The target is 8-oxo-dGTP diphosphatase from Akkermansiaceae bacterium.

Target sequence: MLEVVCAVISDARGRILACRRGEGRHLGGLWEFPGGKVDAGESHSDALRRELQEELGIIVSVGNRLSAQVEWADGDVSIRLSAFHCKIIHGRAMALEHSEILWCDLSGLAALDWAEADLPILAEISGGFSGDPS

Starting minibinder sequence: QRRRLSPAEQEEIRRVAREIQREFERIRRSGGSEAEQAEEMLALLDRIERNGGLPELLPYVQEAKRAPNVVAMFIIAQRLKHHARRLLAAQ

The predicted pose of the binder on its target:
């Protein structure tokens, strides 16, 4: 099982940060919540702090985990995506590894072309309508 | 359980997936109100329903049209797009 974490980063106005994958990456051009793989011996919170510093240049407080948790297979590897509410405690988000970042309200987020794995997370933060992909 | 799709059906599904992707990008760039965005998405869903009627896509179209709000509508339309891509990948 490969553990992956991502952050739902909100600002004081209630906007959420969305990040666009670079064109050369897997699923390039699609939007995602920022994050990455959990390293061996690393907690989910430490992985998030490390990934967000690298990708966005920020230090965050890591809050509650979202109920949505997405699992899928990529070949022989099982992947689990877990999402956490986060707030920036230091720095200003910059697109250091993504092609684009945007602060959006919920309707603006919904209009972005999201990676499929991120859709249940978006559904939860949008008021909890059916997030089941079936 | 997946049925085998004809070449014409595969091409229509491919067209639907591309059209949804294009419309999302256009709506994002336009900066329209929620009402304007919903109207544009409903027009897209109506076109997909009229042109294809493909049984694999129709439930998603119907669900999106019944969505309780604009955000839910867009999320279900994205699920439709990804489902279309999976159908093509299985051929």
């Amino acid at each position: 099982m490969l553990e992956v974490v991502c952050a739902v980063i909100s600002d004081a106005r209630g906007r959420i940060l969305a990040c666009r994958r670079g064109e050369g990456r897997h699923l390039g051009g699609l939007w995602e919540f920022p994050g990455g793989k959990v390293d061996a011996g690393e907690s989910h919170s430490d992985a998030l702090r490390r990934e967000l510093q690298e990708e966005l240049g920020i230090i965050v407080s890591v809050g509650n985990r979202l109920s949505a948790q997405v699992e899928w297979a990529d070949g022989d590897v099982s992947i689990r995506l877990s999402a956490f509410h986060c707030k920036i405690i230091h720095g200003r988000a910059m697109a250091l590894e993504h092609s684009e970042i945007l602060w959006c309200d919920l309707s603006g987020l919904a209009a972005l072309d999201w990676a499929e794995a991120d859709l249940p997370i978006l559904a939860e933060i949008s008021g909890g309508f059916s997030g089941d992909p079936s | 359980q997946r049925r085998r799709l004809s070449p014409a059906e595969q091409e229509e599904i491919r067209r639907v997936a591309r059209e949804i992707q294009r419309e999302f990008e256009r709506i994002r760039r336009s900066g329209g109100s929620e009402a304007e965005q919903a109207e544009e998405m409903l027009a897209l869903l109506d076109r997909i329903e009229r042109n294809g009627g493909l049984p694999e896509l129709l439930p998603y179209v119907q669900e999106a049209k019944r969505a309780p709000n604009v955000v839910a509508m867009f999320i279900i339309a994205q699920r439709l797009k990804h489902h279309a891509r999976r159908l093509l990948a299985a051929q």

Every structure and every effect on binding described here comes from computation, not from experiment.

Following Tyr60Trp and Ala72Val, the complex with the target is predicted to be less stable. In the binder's third helix, Tyr60 only grazes target Pro133 and Ser134, whereas tryptophan rests against Asp132 and Pro133. In the fourth helix, Ala72 lies against target Phe129, but valine meets Ser126 and Gly128 instead. Binder Ile75 also loses Phe129, so giving up this aromatic surface may cost more than the tryptophan gains. The starting sequence remains the working design.

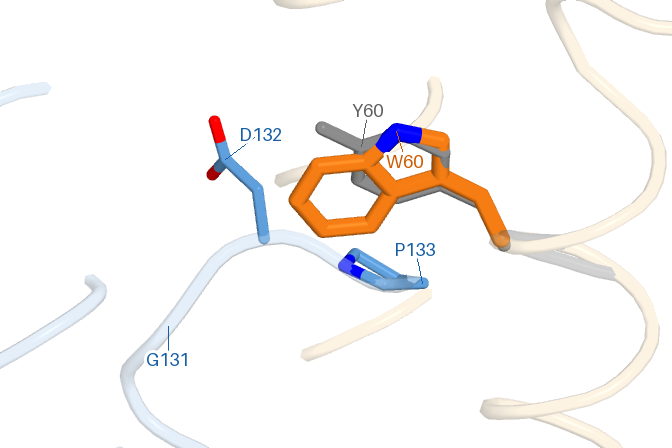
Tyr60Trp near target Asp132 and Pro133, with the old side chain in gray, the new one in orange and target residues in blue. Throughout, dashed lines are the polar contacts of just the one model drawn; some don't hold up in repeat predictions, and the text doesn't count them.

Relative to the working design, Glu34Leu with Ile75Trp greatly weakens the predicted association. Glu34, in the second helix, hydrogen-bonds to target Ser107, which a leucine side chain cannot do. Ile75 sits among target Leu122, Ala123 and Phe129, where tryptophan may be too bulky. No reliable binding arrangement emerges, so neither explanation can be checked.

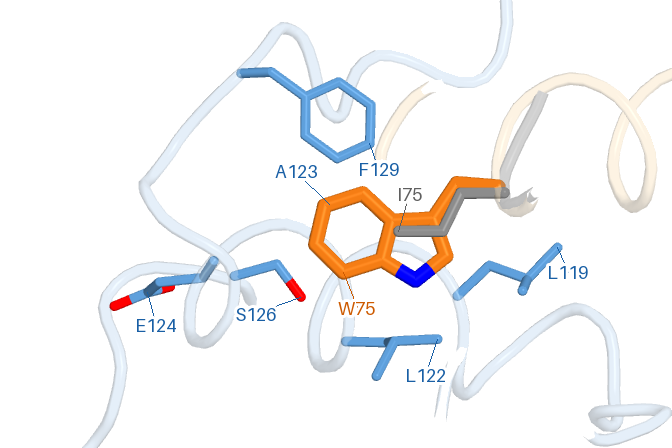
Ile75Trp laid onto the earlier pose, near target Leu122, Ala123 and Phe129.

Introduced into this binder, Tyr60Phe and Arg79Ser are a predicted setback for binding. Phenylalanine settles against target Pro133. Arg79, in the fourth helix, only brushes target Leu119 and Asp132, and the shorter serine keeps just the faint touch on Leu119. These small differences do not clearly explain the loss.

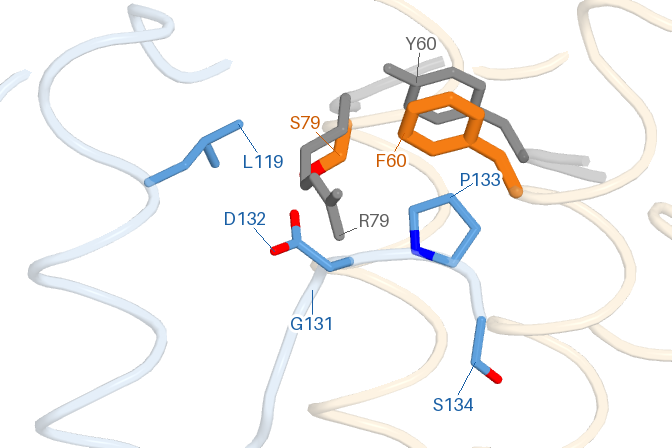
Arg79Ser and Tyr60Phe with target Leu119, Asp132 and Pro133.

After Ala72Trp and Gln78Met, the modelled complex is less stable. Gln78, in the fourth helix, hydrogen-bonds to the backbone of target Ala110, Leu112 and Trp114. Methionine lies against target Asp113 and Leu119 but has no amide to make those bonds, a likely cost. Trp72 spreads over target Ala123, Gly128 and Phe129, while the binder shifts and its Ile75 loses Phe129.

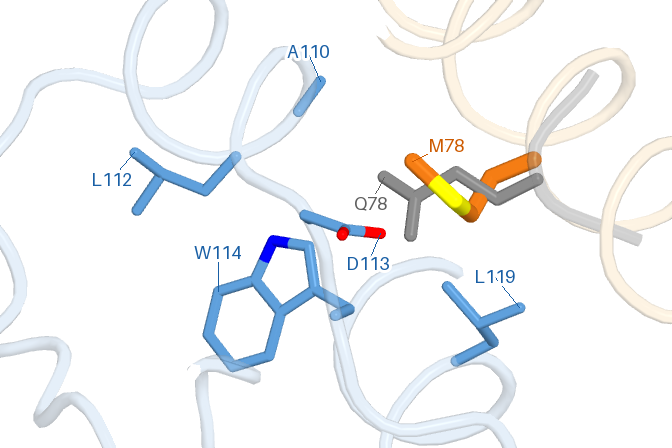
Gln78Met with target Ala110, Leu112, Trp114 and Leu119.

Compared with the working design, Glu39Arg and Glu63Gln strengthen the predicted association. Position 39, in the second helix, has no lasting contact with the target before or after. Position 63, in the third, goes from none to resting on target Pro133. A neutral amide may be more comfortable than a carboxylate beside the target's acidic Asp132, although the two replacements cannot be judged separately. Both enter the working design.

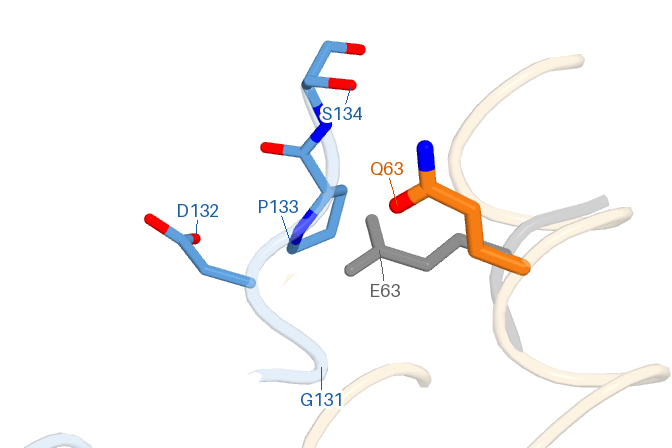
Glu63Gln beside target Asp132 and Pro133.

Together, Phe24Leu, Gln63Arg and Ala72Trp are expected to set binding back. Phe24, in the first helix, covers target Ala111, which the smaller leucine hardly reaches. Arg63 keeps the contact with target Pro133. Trp72 again touches more of the target than alanine does, but binder Ile75 loses Ala123 and Phe129. A large residue at 72 may thus win its contacts at a neighbour's expense.

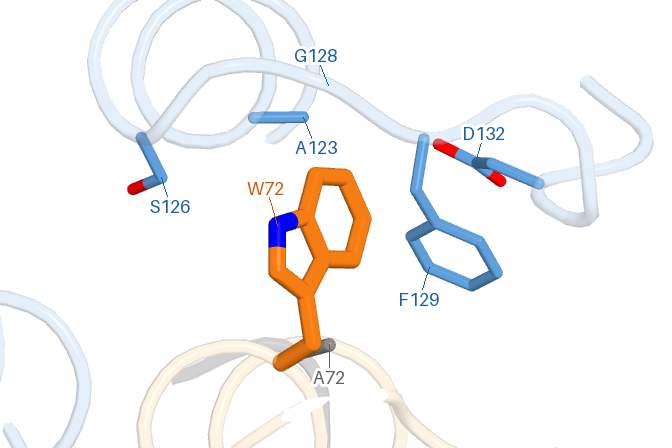
Ala72Trp with target Ala123, Gly128, Phe129 and Asp132.

With Ala8Glu, Val16Ile, Gln63Glu and Arg79Glu, the complex is computed to be less stable. Positions 8 and 16, in the first helix, stay out of steady contact. Returning to glutamate at 63 gives up target Pro133 for a glancing touch on Ser130. In the working design Arg79 now forms a salt bridge with target Asp132, while Glu79 only skims Leu119, Ser130 and Gly131. Added negative charge near Asp132 is a plausible penalty.

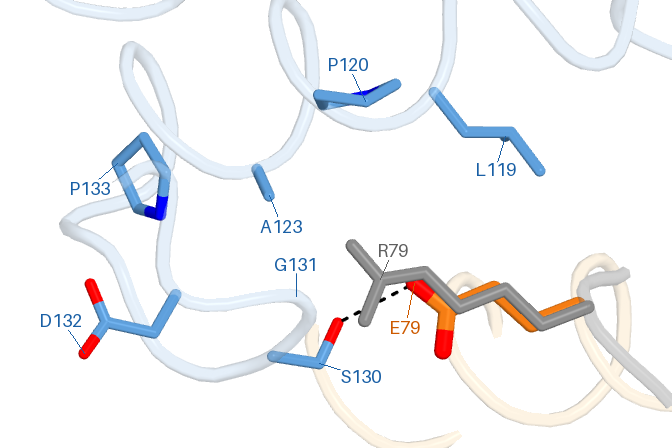
Arg79Glu near target Leu119, Ser130, Gly131 and Asp132.

Against the working design, Ile75Val, Gln78Leu and His82Arg sharply weaken the predicted association. All lie along the fourth helix, and the variant finds no dependable position on the target. Valine offers less hydrophobic surface to target Leu122, Ala123 and Phe129, and leucine cannot keep the glutamine's bond to the Leu112 backbone. Arginine replaces a ring that bonds to the target's Trp114 backbone and leans on Glu116. Any of these could contribute.

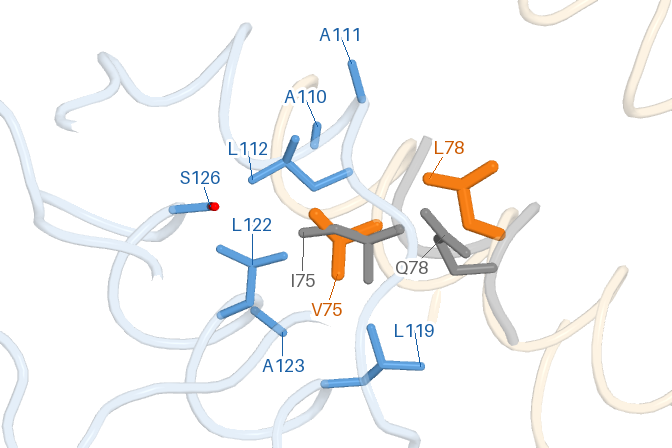
Ile75Val and Gln78Leu with target Leu112, Leu119, Leu122 and Ala123.

In this binder, Gln78Met and Lys81Gly are a large predicted setback. Methionine keeps target Leu119 but loses the hydrogen bond to the Leu112 backbone. Glycine removes the salt bridge from Lys81 to target Asp113 and is also a poor helix former. The binder shifts, and its Phe24 and Phe74 both leave target Ala111, suggesting that these polar links help hold it in register.

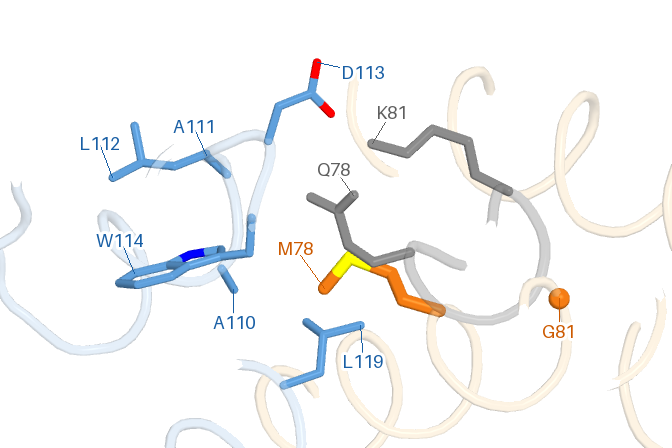
Gln78Met and Lys81Gly with target Leu112, Asp113 and Leu119.

Following Val71Leu and Arg79Ile, the predicted complex is far less stable. Val71, in the fourth helix, fits against target Leu106, Ser107 and Ala110, where a longer leucine may not have room. Isoleucine at 79 cannot pair with target Asp132. The variant's placement is too uncertain to show which change matters.

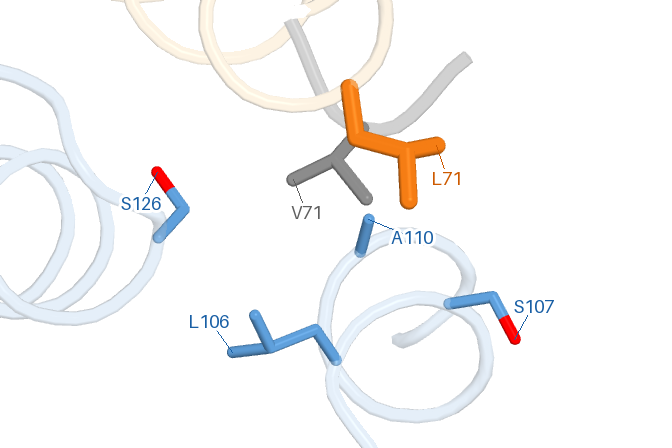
Val71Leu with target Leu106, Ser107 and Ala110.

Relative to the working design, Phe24Tyr, Tyr60Asn and Arg79Gln weaken the modelled association considerably. Tyr24 adds hydrogen bonds to the backbone of target Ala110 and Ala111. However, Asn60 loses the tyrosine's contact with target Pro133, Gln79 trades the Asp132 salt bridge for contact with Leu119, and binder Phe74 leaves Ala111. The new bonds apparently fail to repay these losses, much of them along the target's C-terminal loop.

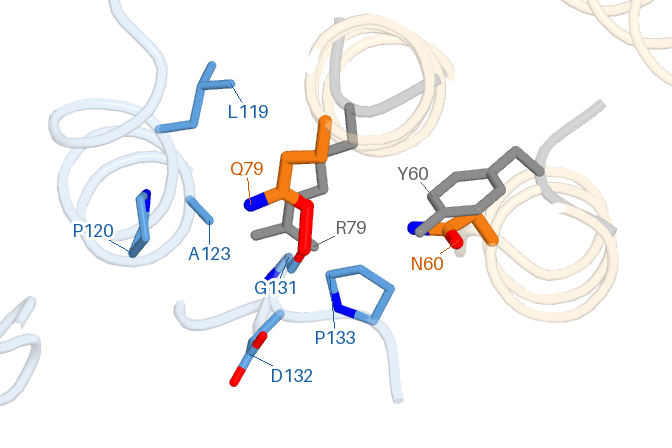
Arg79Gln and Tyr60Asn with target Leu119, Asp132 and Pro133.

Introduced together, Pro59Arg, Phe74Tyr and Lys81Gln are predicted to be a major setback, leaving no trustworthy model of the complex. Pro59, in the third helix, has no steady target contact at this stage. Phe74 lies against target Ala110 and Ala111, a small nonpolar patch that may accommodate an added hydroxyl poorly. Glutamine at 81 lacks the charge that pairs lysine with target Asp113.

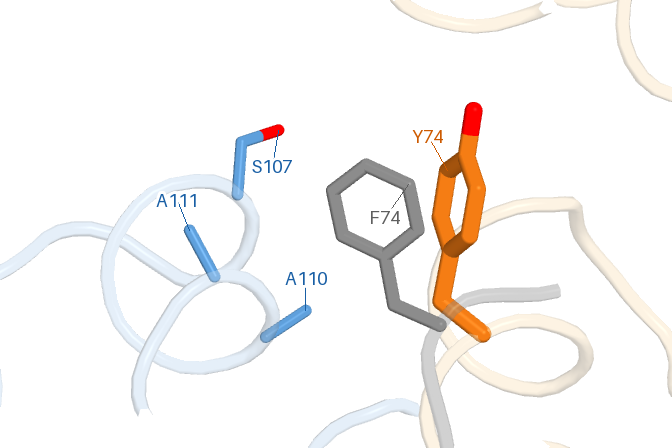
Phe74Tyr with target Ser107, Ala110 and Ala111.

After Glu34Asp, Phe74Leu and Arg79Phe, the complex is predicted to be much more stable. The shorter Asp34 lets go of target Ser107, and Leu74 keeps Ala110 but not Ala111. Phe79 exchanges the Asp132 salt bridge for packing against target Leu119, Pro120 and Gly131. Meanwhile binder Ile75 reaches Ala110, and Gln78 regains its bonds to the Ala110 and Trp114 backbone.

The salt bridge is therefore dispensable in this combination. A broad ring may cover the nonpolar surface in a way that serine, glutamate, isoleucine and glutamine cannot, and the smaller Leu74 may let the helix seat better. Neither can be credited alone, and all three replacements join the working design.

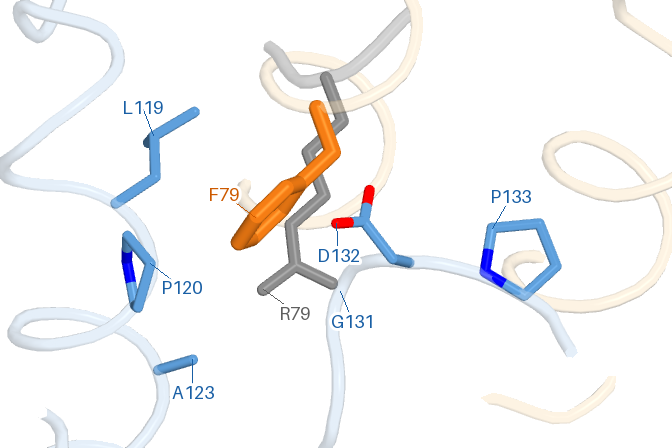
Arg79Phe with target Leu119, Pro120 and Gly131.

Compared with this working design, Pro59Ala and Tyr60Phe weaken the computed association. Pro59 now touches target Pro133, and alanine does too. Tyr60 now hydrogen-bonds to target Asp132, whereas phenylalanine lies against Asp132 and Pro133 without that bond. The missing hydroxyl is the most visible cost, though replacing the rigid proline may also matter.

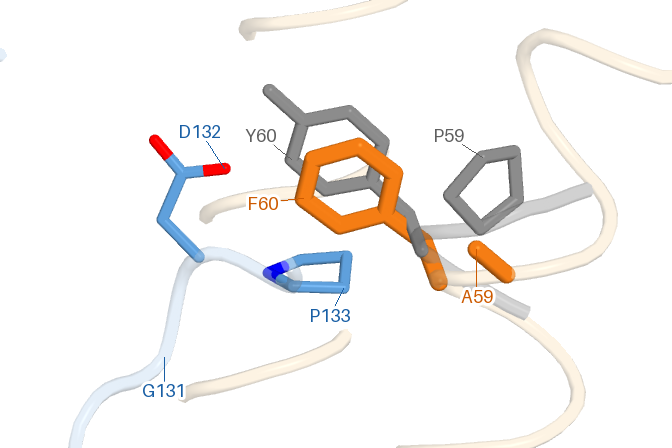
Tyr60Phe and Pro59Ala with target Asp132 and Pro133.

Added to this binder, Gly53Val and Ala72Glu are about neutral for predicted binding. Position 53 lies in a loop and makes no steady target contact either way. Glu72 keeps the alanine's contact with target Phe129, presumably through the nonpolar stem of its side chain. Binder Gln21, Phe24 and Arg28 gain contacts with target Asp113, Ala111 and Glu100, respectively, without a clear net benefit. The working design is unchanged.

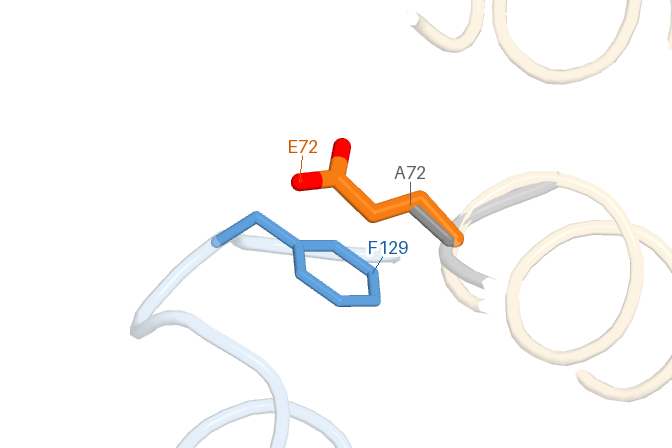
Ala72Glu beside target Phe129.

With Ile76Met and Gln78Leu, the modelled complex is far less stable and has no well-defined arrangement. Ile76, in the fourth helix, rests on target Phe129. Gln78 bonds to the backbone of target Ala110, Leu112 and Trp114, and leucine would leave those groups without their partner. Every design with a nonpolar residue at 78 fares worse, which points to the amide, although each also carries another replacement.

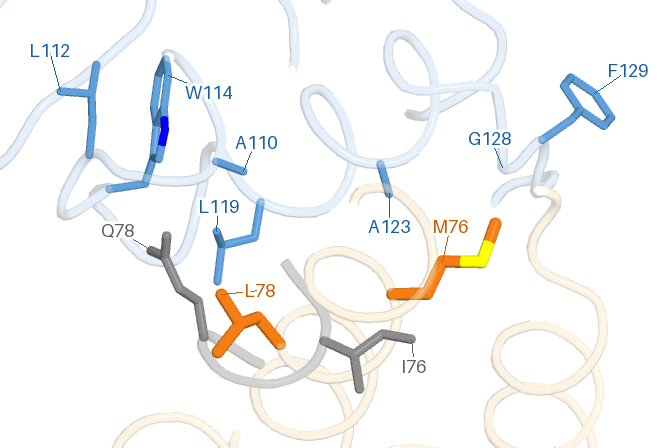
Gln78Leu and Ile76Met with target Ala110, Leu112, Trp114 and Phe129.

Relative to the working design, Glu12Gln, Ala72Glu, Ile76Thr and His82Tyr strengthen the predicted association. Position 12, in the first helix, stays clear of the target. Glu72 keeps target Phe129, which the smaller Thr76 only brushes. Tyr82 preserves the histidine's bond to the target's Trp114 backbone and its contact with Glu116, and also reaches Leu119. Binder Gln21, Phe24 and Arg28 gain the same contacts as in the earlier Glu72 design, while Gln78 loses its bond to Ala110. Since that earlier design is about neutral, the longer reach of Tyr82 is a reasonable, though unisolated, explanation. All four replacements are kept.

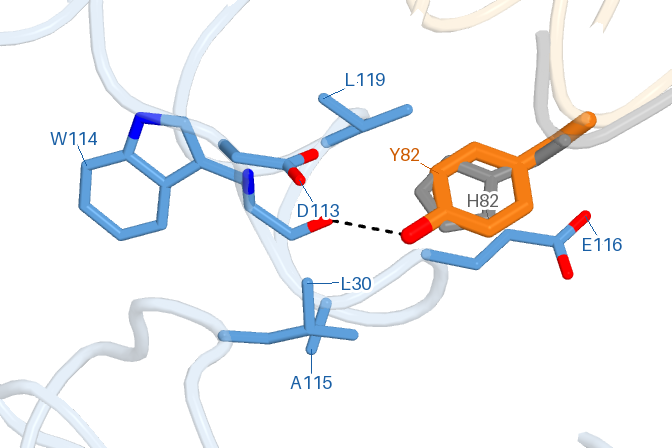
His82Tyr with target Trp114, Glu116 and Leu119.

This design is the best overall, with a confidently modelled interface and far better predicted binding than the start. It carries Glu12Gln, Glu34Asp, Glu39Arg, Glu63Gln, Ala72Glu, Phe74Leu, Ile76Thr, Arg79Phe and His82Tyr.

Final sequence: QRRRLSPAEQEQIRRVAREIQREFERIRRSGGSDAEQAREMLALLDRIERNGGLPELLPYVQQAKRAPNVVEMLITAQFLKYHARRLLAAQ

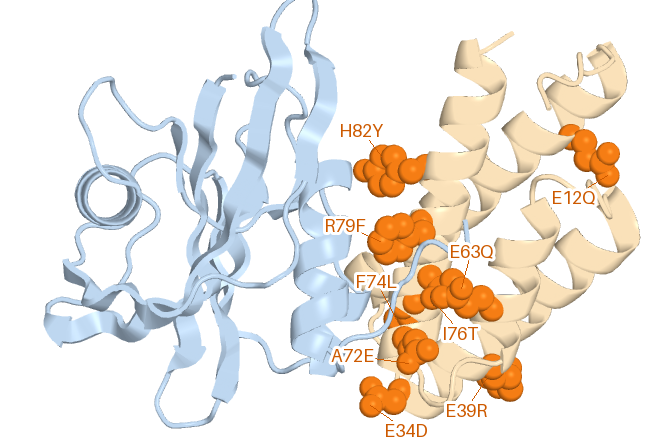
The final complex, with the target in pale blue, the binder in pale orange and side chains that differ from the start as orange spheres.

The predictions favor a binder whose fourth helix carries the interface, with preferences inferred from combined replacements. They favor compact aliphatic residues at binder positions 71, 74 and 75: valine against target Leu106, Ser107 and Ala110, leucine against Ala110 and Ala111, and isoleucine against Leu122, Ala123 and Phe129. Aromatic rings suit 79 and 82, both touching target Leu119. For polar anchoring, the predictions favor Gln78 and Tyr82 bonding to the target backbone around Leu112 and Trp114, with Lys81 and Arg86 pairing with target Asp113 and Glu116.

At the edges, they favor binder Tyr60 and a neutral Gln63 along the target loop from Ser130 to Pro133, and Phe24 over target Ala111. Alanine or glutamate serves at 72. They disfavor valine or tryptophan at 72, extra bulk at 71, 74 or 75, a nonpolar residue at 78, loss of the charge at 81, and acidic residues at 63 or 79 near the target's Asp132.